# Side-chain replacements in a minibinder against an SRPBCC domain protein

The target was an SRPBCC domain-containing protein from Histidinibacterium lentulum, and the binder was a helical minibinder of 65 residues.

Target sequence: MSAVRRLRTVWRPRPDHGFTTMDDFDIDLRAPVTATATRVLLAPPEQVWRTLSDLTDWPRWNRAIEGLWMAGPLAHGQYFEWRTEGWFIRSTLRLVDPPRRLGWTGRSPGTRSAHVLDIEPAGSGPEHGTRVTSRASLGGMMPLLFRTGMRRRLAVALAADLEALAQEIEPRPPRRQAA

Starting binder: MDIEKALLKLLIIEDPEIFKKVMKKVKKEFREELKEFGVDDPEELLKKLDSALKAIYNEKFNKRR

Computed backbone of the complex, before any changes:
Amino acid sequence: MSAVRRLRTVWRPRPDHGFTTMDDFDIDLRAPVTATATRVLLAPPEQVWRTLSDLTDWPRWNRAIEGLWMAGPLAHGQYFEWRTEGWFIRSTLRLVDPPRRLGWTGRSPGTRSAHVLDIEPAGSGPEHGTRVTSRASLGGMMPLLFRTGMRRRLAVALAADLEALAQEIEPRPPRRQAA
Amino acid sequence: MDIEKALLKLLIIEDPEIFKKVMKKVKKEFREELKEFGVDDPEELLKKLDSALKAIYNEKFNKRR
Repeated sequence: MSAVRRLRTVWRPRPDHGFTTMDDFDIDLRAPVTATATRVLLAPPEQVWRTLSDLTDWPRWNRAIEGLWMAGPLAHGQYFEWRTEGWFIRSTLRLVDPPRRLGWTGRSPGTRSAHVLDIEPAGSGPEHGTRVTSRASLGGMMPLLFRTGMRRRLAVALAADLEALAQEIEPRPPRRQAA
Repeated sequence: MDIEKALLKLLIIEDPEIFKKVMKKVKKEFREELKEFGVDDPEELLKKLDSALKAIYNEKFNKRR
């Protein structure tokens, strides 16, 4: 196996038609920092998708996100910039597979990130439960130097994002219905 | 410059003067990234980086005795 093949394995250029699917994008499992969070939401998968895929609306329901600007419509390769917990991030959409998967890469000082959201029906049937799995990897100088703290904070952040999503999307008891 | 590759290179450098040159370059490029991203308090992050790099230097060349 040549050094060129190992570089391709570590450095994962987006394959165009050689792999034939969007499913080739994933987080970097070799990164110094990875984390996963999962949550079952009491909402249908299509509603979860509509909420998550409306990126410019994220700051309204997720208080960790201070702002987000996207250069155009939701599409693979779309550029967006956002600020979360004081960090400015430059991102590119890498996976847009309605209604099941959304993924992106990001850059911030000393850090490269990849993030994948998987949206799937929960196994309890059509009563509109949805399992959302959020996975991220952080690579670069900062995760190499500050691995333990960044892993802990990433894990907390992913779980908090899903809690914010749940609070936005799950039904609340209605006020007395006048009907 | 790929700062991650520069950091990994520091681990194998055996010449302390070459190590110091790479440290300086890493700090310079990180400062430039902080400016590019408009970080509000870049000096706190630069201080953390400097301390981490100096710790690696001392571990490698000063033996901590």

The site on the target combined a hydrophobic helical patch (M141, M142, L144 and L145, with F146 nearby), strand residues including W87, F88, R90, R107 and R112, and a loop containing P109 and G110. All structures and effects of sequence changes were inferred by computation, not measured. Each step was compared with the best design so far, called the working design.

## Step 1: E36K

I'd call E36K a loser for predicted binding. In the binder's second helix, E36 had formed a salt bridge with target R90, whereas lysine made only a backbone hydrogen bond to it. Placing a positive charge beside the arginine probably turned attraction into repulsion. The starting binder remained the working design.

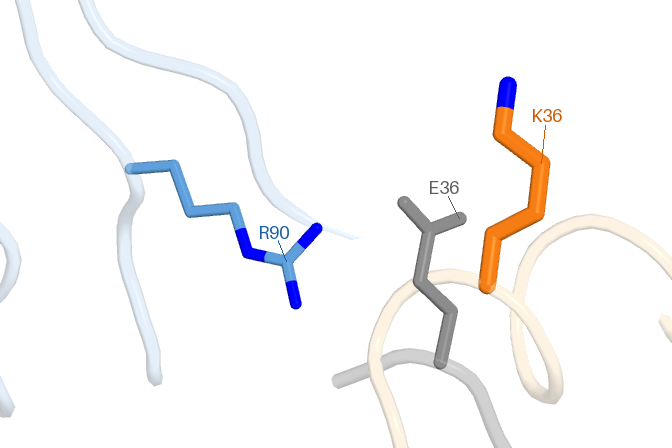
E36K beside target R90, with the old side chain gray, the new one orange and target residues blue. Here and below, any dashes link polar atoms that lie close in one sampled model; the discussion ignores those that don't recur across predictions.

## Step 2: E33Q

In the E33Q variant, the binder's predicted hold on the target was stronger. Glutamine, also in the second helix, kept the glutamate's packing on target P109 and its hydrogen bond to the G110 backbone, but gave up a salt bridge with R107. A neutral amide may be easier to bury against this loop, though the contacts alone did not explain the gain. E33Q was carried forward.

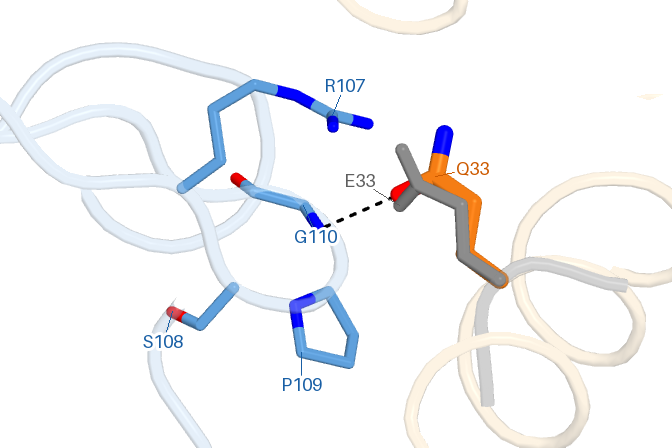
E33Q with target R107, S108, P109 and G110.

## Step 3: E14D and F37Y

The variant with E14D and F37Y was predicted to bind far less tightly than the working design. Binder E14, in a loop, had no lasting contact with the target, while F37, in the second helix, had rested against target F88, R90, R107, S108 and P109. That made position 37 the likelier cause, but the variant could not be placed reliably, and the two effects could not be separated. Both were discarded.

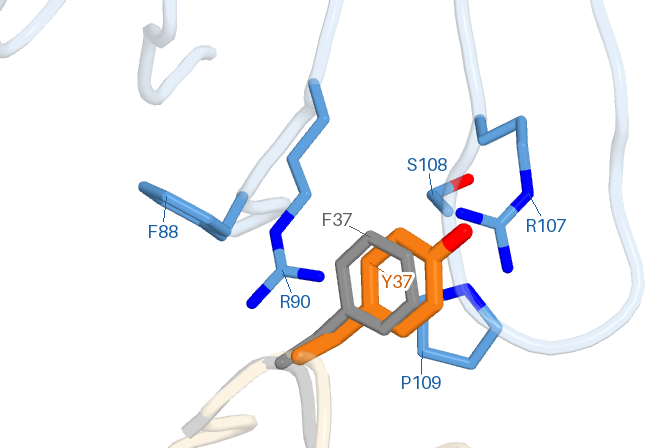
F37Y overlaid on the earlier pose, with target F88, R90 and R107 to P109.

## Step 4: L8Y and L45Q

L8Y with L45Q was a heavy loser for predicted binding. L8, in the binder's first helix, had lain against target L144, and L45, in the third, against W87. Neither new side chain kept a stable contact, although binder E4 gained a hydrogen bond to the target's G140 backbone. Lost hydrophobic packing plausibly explained the drop, and neither replacement was kept.

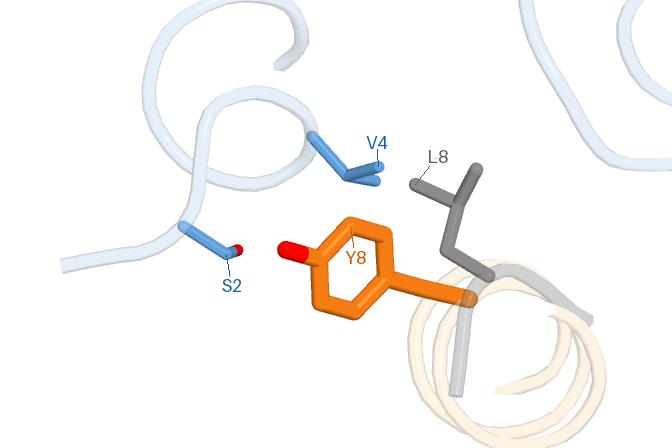
L8Y with target S2 and V4, the old binder overlaid on the new pose.

## Step 5: F37Y

With F37Y alone, the modelled hold on the target was much weaker. Tyrosine touched the same target residues as phenylalanine and added a hydrogen bond to the R107 backbone, so no missing contact accounted for the loss. An extra hydrogen bond need not pay for the cost of burying a hydroxyl. The working design kept F37.

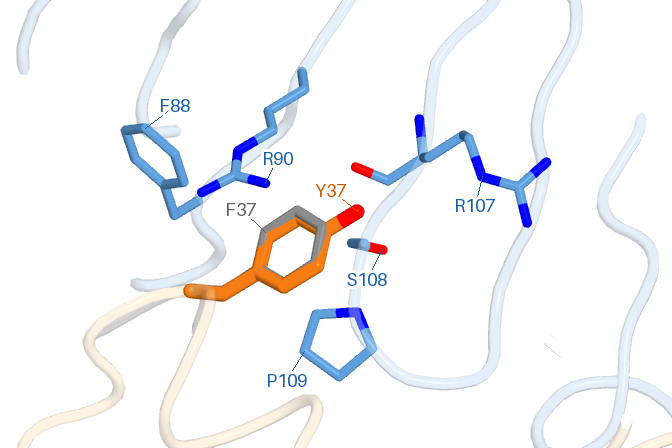
F37Y with target F88, R90 and R107 to P109, the old binder overlaid on the new pose.

## Step 6: L8Y and F37Y

The variant combining L8Y and F37Y was expected to bind far less tightly than the working design. Y37 again hydrogen-bonded to the target's R107 backbone, and Y8 again failed to replace leucine's packing on L144. Binder E4 also lost touch with target L144, and binder L45 with W87. Since F37Y alone had caused a large drop, the share of L8Y was unclear. The pair was dropped.

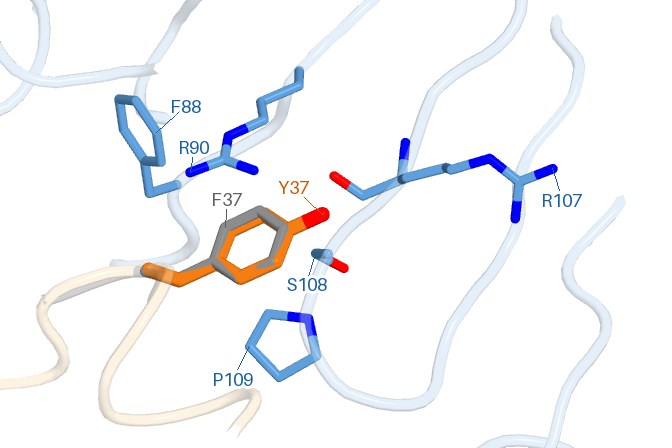
F37Y in the double variant, with target F88, R90 and R107 to P109 and the old binder overlaid.

## Step 7: F30W and K48I

I'd count F30W with K48I as a major loss for predicted binding. F30, in the binder's second helix, had fitted against target P109, G110, M141 and M142, while K48, in the third, only grazed F146. Tryptophan may have been too bulky for that junction of loop and helix, but no trustworthy pose emerged to check this. Neither replacement was retained.

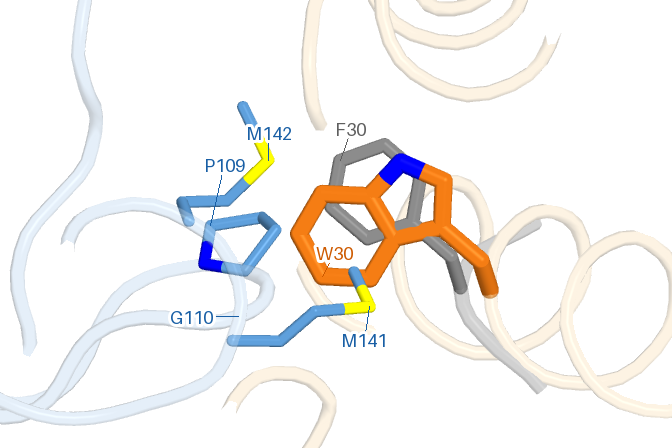
F30W overlaid on the earlier pose, with target P109, G110, M141 and M142.

## Step 8: F37K and K48R

With F37K and K48R, the computed hold was much weaker. The variant had no dependable pose. K48R conserved the charge at the binder's edge, whereas F37K exchanged a well-packed ring for a positive side chain near target R90 and R107. The latter seemed the more disruptive, though it was not tested alone. The working design stood.

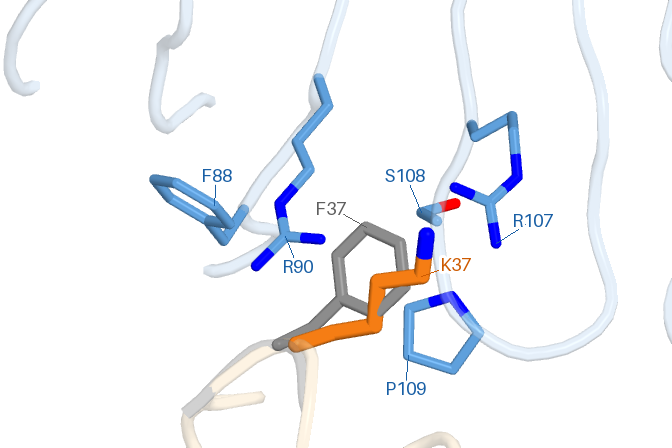
F37K overlaid on the earlier pose, with target F88, R90 and R107 to P109.

## Step 9: F37Y and A52L

The variant carrying F37Y and A52L was predicted to bind far less tightly than the working design. A52, in the binder's third helix, had nestled against target L145 and F146, where leucine might not fit. However, the binder's placement was uncertain, and F37Y by itself could have explained the result. Both were set aside.

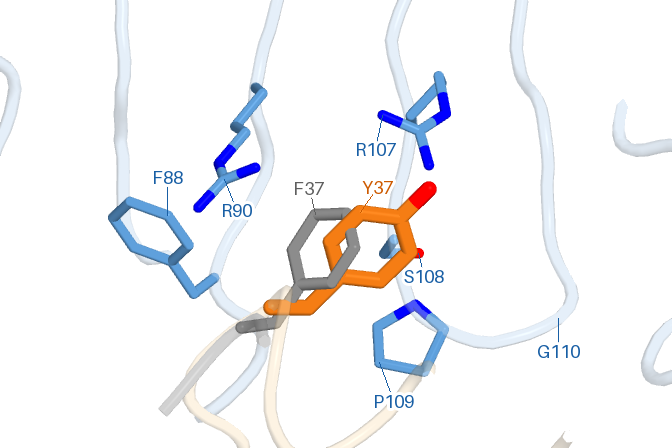
F37Y overlaid on the earlier pose, with target F88, R90 and R107 to G110.

## Step 10: E36Y and F37V

E36Y with F37V was another heavy loser for predicted binding. Tyrosine could not supply binder E36's salt bridge with target R90, and valine offered much less packing surface than the ring of F37. Either could have mattered, and the prediction settled on no clear pose. The working design still carried only E33Q.

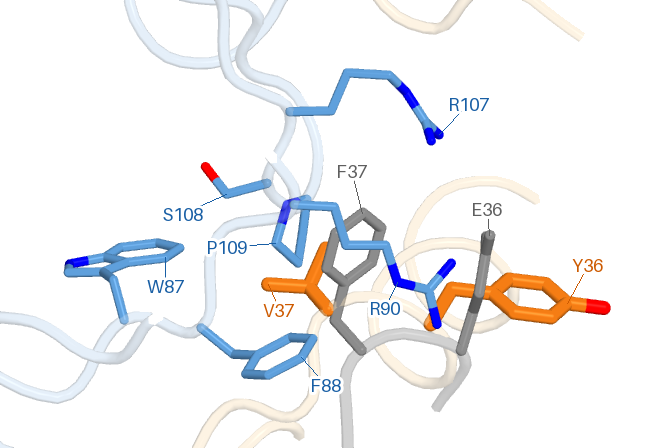
E36Y and F37V overlaid on the earlier pose, with target W87, F88, R90 and R107 to P109.

## Step 11: I3L and F37Y

In the variant with I3L and F37Y, the predicted hold was stronger. L3, in the binder's first helix, lay against target M141 just as isoleucine had. Y37 kept phenylalanine's partners, this time without the hydrogen bond to R107.

The contacts did not explain the reversal from step 5, whose variant differed only at position 3. Leucine suits a helix better than isoleucine does and may have let the binder seat differently. I3L was never tested with F37, so tyrosine's own contribution remained unknown. Both replacements joined E33Q in the working design.

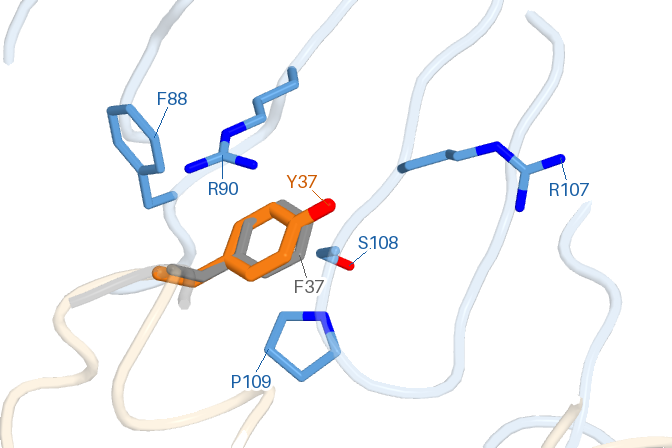
F37Y with target F88, R90 and R107 to P109.

## Step 12: L3F and Y37W

The variant with L3F and Y37W was expected to bind less tightly than the new working design. Both larger side chains kept their target partners, including M141 for F3, but binder E36 lost its packing and salt bridge with target R90. The neighbouring tryptophan may have disturbed that pairing, although L3F could also have contributed. L3 and Y37 stayed.

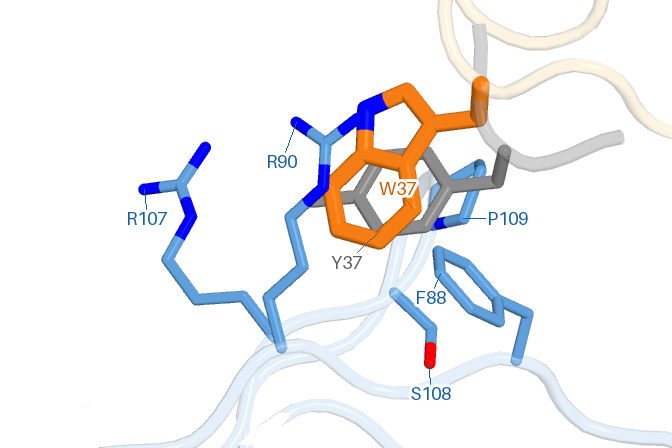
Y37W with target F88, R90 and R107 to P109.

## Step 13: L45Q

I'd call L45Q neutral for predicted binding. Glutamine lay against target W87 as leucine had, so this contact apparently tolerated a polar side chain. That pointed toward L8Y as the larger problem in step 4, although the surrounding sequence had since changed. L45 was retained.

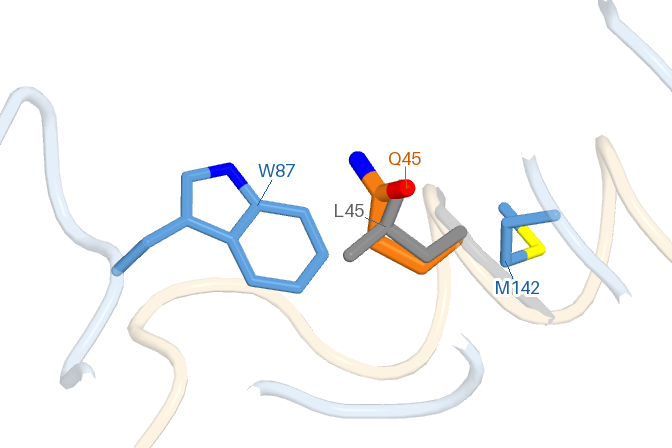
L45Q with target W87 and M142.

## Step 14: K5A and V26M

With K5A and V26M, the modelled hold was essentially unchanged. Position 5, in the binder's first helix, had no persistent target contact before or after. In the second helix, methionine packed against target M141, which valine had only brushed, and binder K48 gained packing on target F146. These additions brought no evident net benefit, and the pair was not adopted.

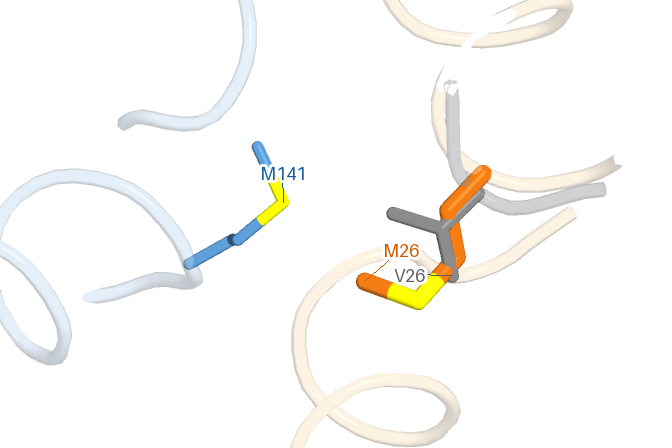
V26M beside target M141.

## Step 15: V26M and V39T

The variant with V26M and V39T was predicted to bind about as tightly as the working design. Binder M26 again reached target M141, while the loop residue at 39 only skimmed target P109 as either valine or threonine. Together with step 14, this suggested that further packing on M141 from position 26 added little. Neither was kept.

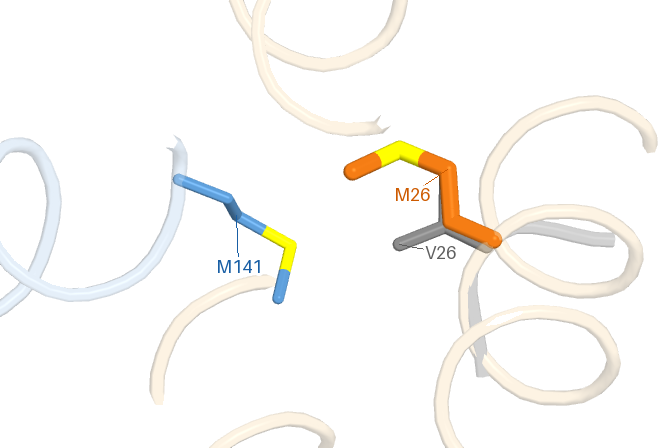
V26M, from the variant with V39T, beside target M141.

## Step 16: E4K and L7F

E4K with L7F was a severe loser for predicted binding. In the binder's first helix, K4 still touched target G140 and L144 but lost glutamate's salt bridge with R112. F7 kept leucine's contacts with target M141, L144 and L145. Charge reversal was the visible explanation, though a poorer fit of the ring could not be excluded. Both were rejected.

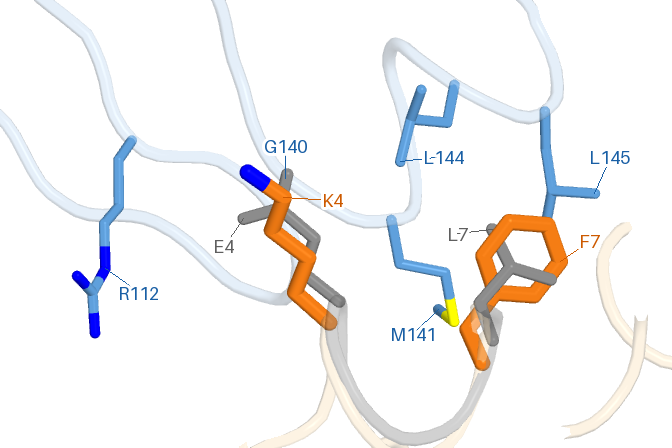
E4K and L7F with target R112, G140, M141, L144 and L145.

## Step 17: L3N

In the L3N variant, the computed hold was much weaker. Asparagine still touched target M141, but a short polar amide is a poor partner for methionine and is less favorable in a helix. Either could explain why isoleucine and leucine appeared better suited here. L3 remained.

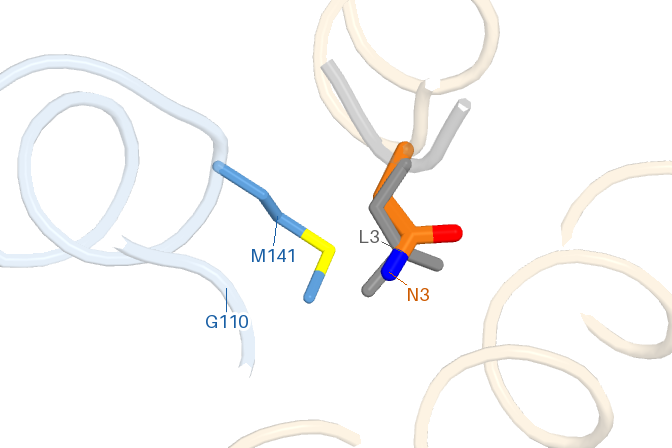
L3N with target G110 and M141.

## The final design

The best design overall came from step 11. It carried I3L, E33Q and F37Y, had a confidently modelled interface and was predicted to bind far better than the starting binder.

Final binder: MDLEKALLKLLIIEDPEIFKKVMKKVKKEFREQLKEYGVDDPEELLKKLDSALKAIYNEKFNKRR

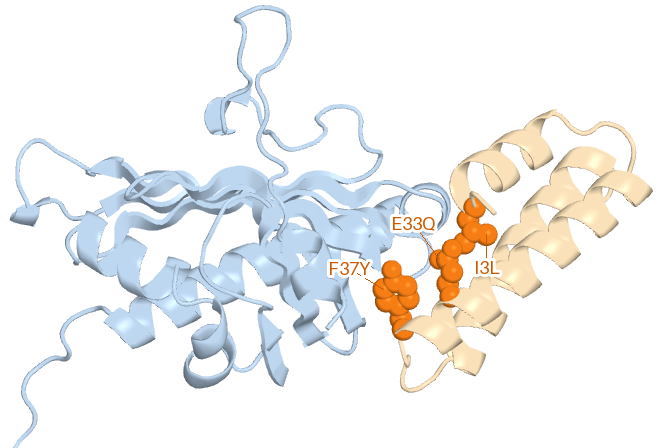
The final complex, with the target pale blue, the binder pale orange and the side chains that differ from the start as orange spheres.

## What the predictions favored

The predictions favored hydrophobic cover for the target's helical patch: binder L3, L7 and L49 on M141, F30 between the methionines and P109, and A52 against L145 and F146. Position 3 did best as leucine and poorly as asparagine. Binder position 37 did best with a single aromatic ring against target F88, R90 and R107 to P109, but tyrosine was favored only alongside L3.

Around this core, acidic binder residues met target arginines: E4 with R112, E36 with R90 and, though never varied, D40 with R83. Position 33 was the exception, preferring neutral glutamine at the P109–G110 loop. Positions 5, 26, 39 and 45 tolerated the replacements tried.

The predictions argued against lysine facing the arginines and a small polar residue at position 3. Larger side chains at 3, 7, 8, 30 and 52, and tryptophan or valine at 37, also warranted caution, though each was tested only as part of a pair.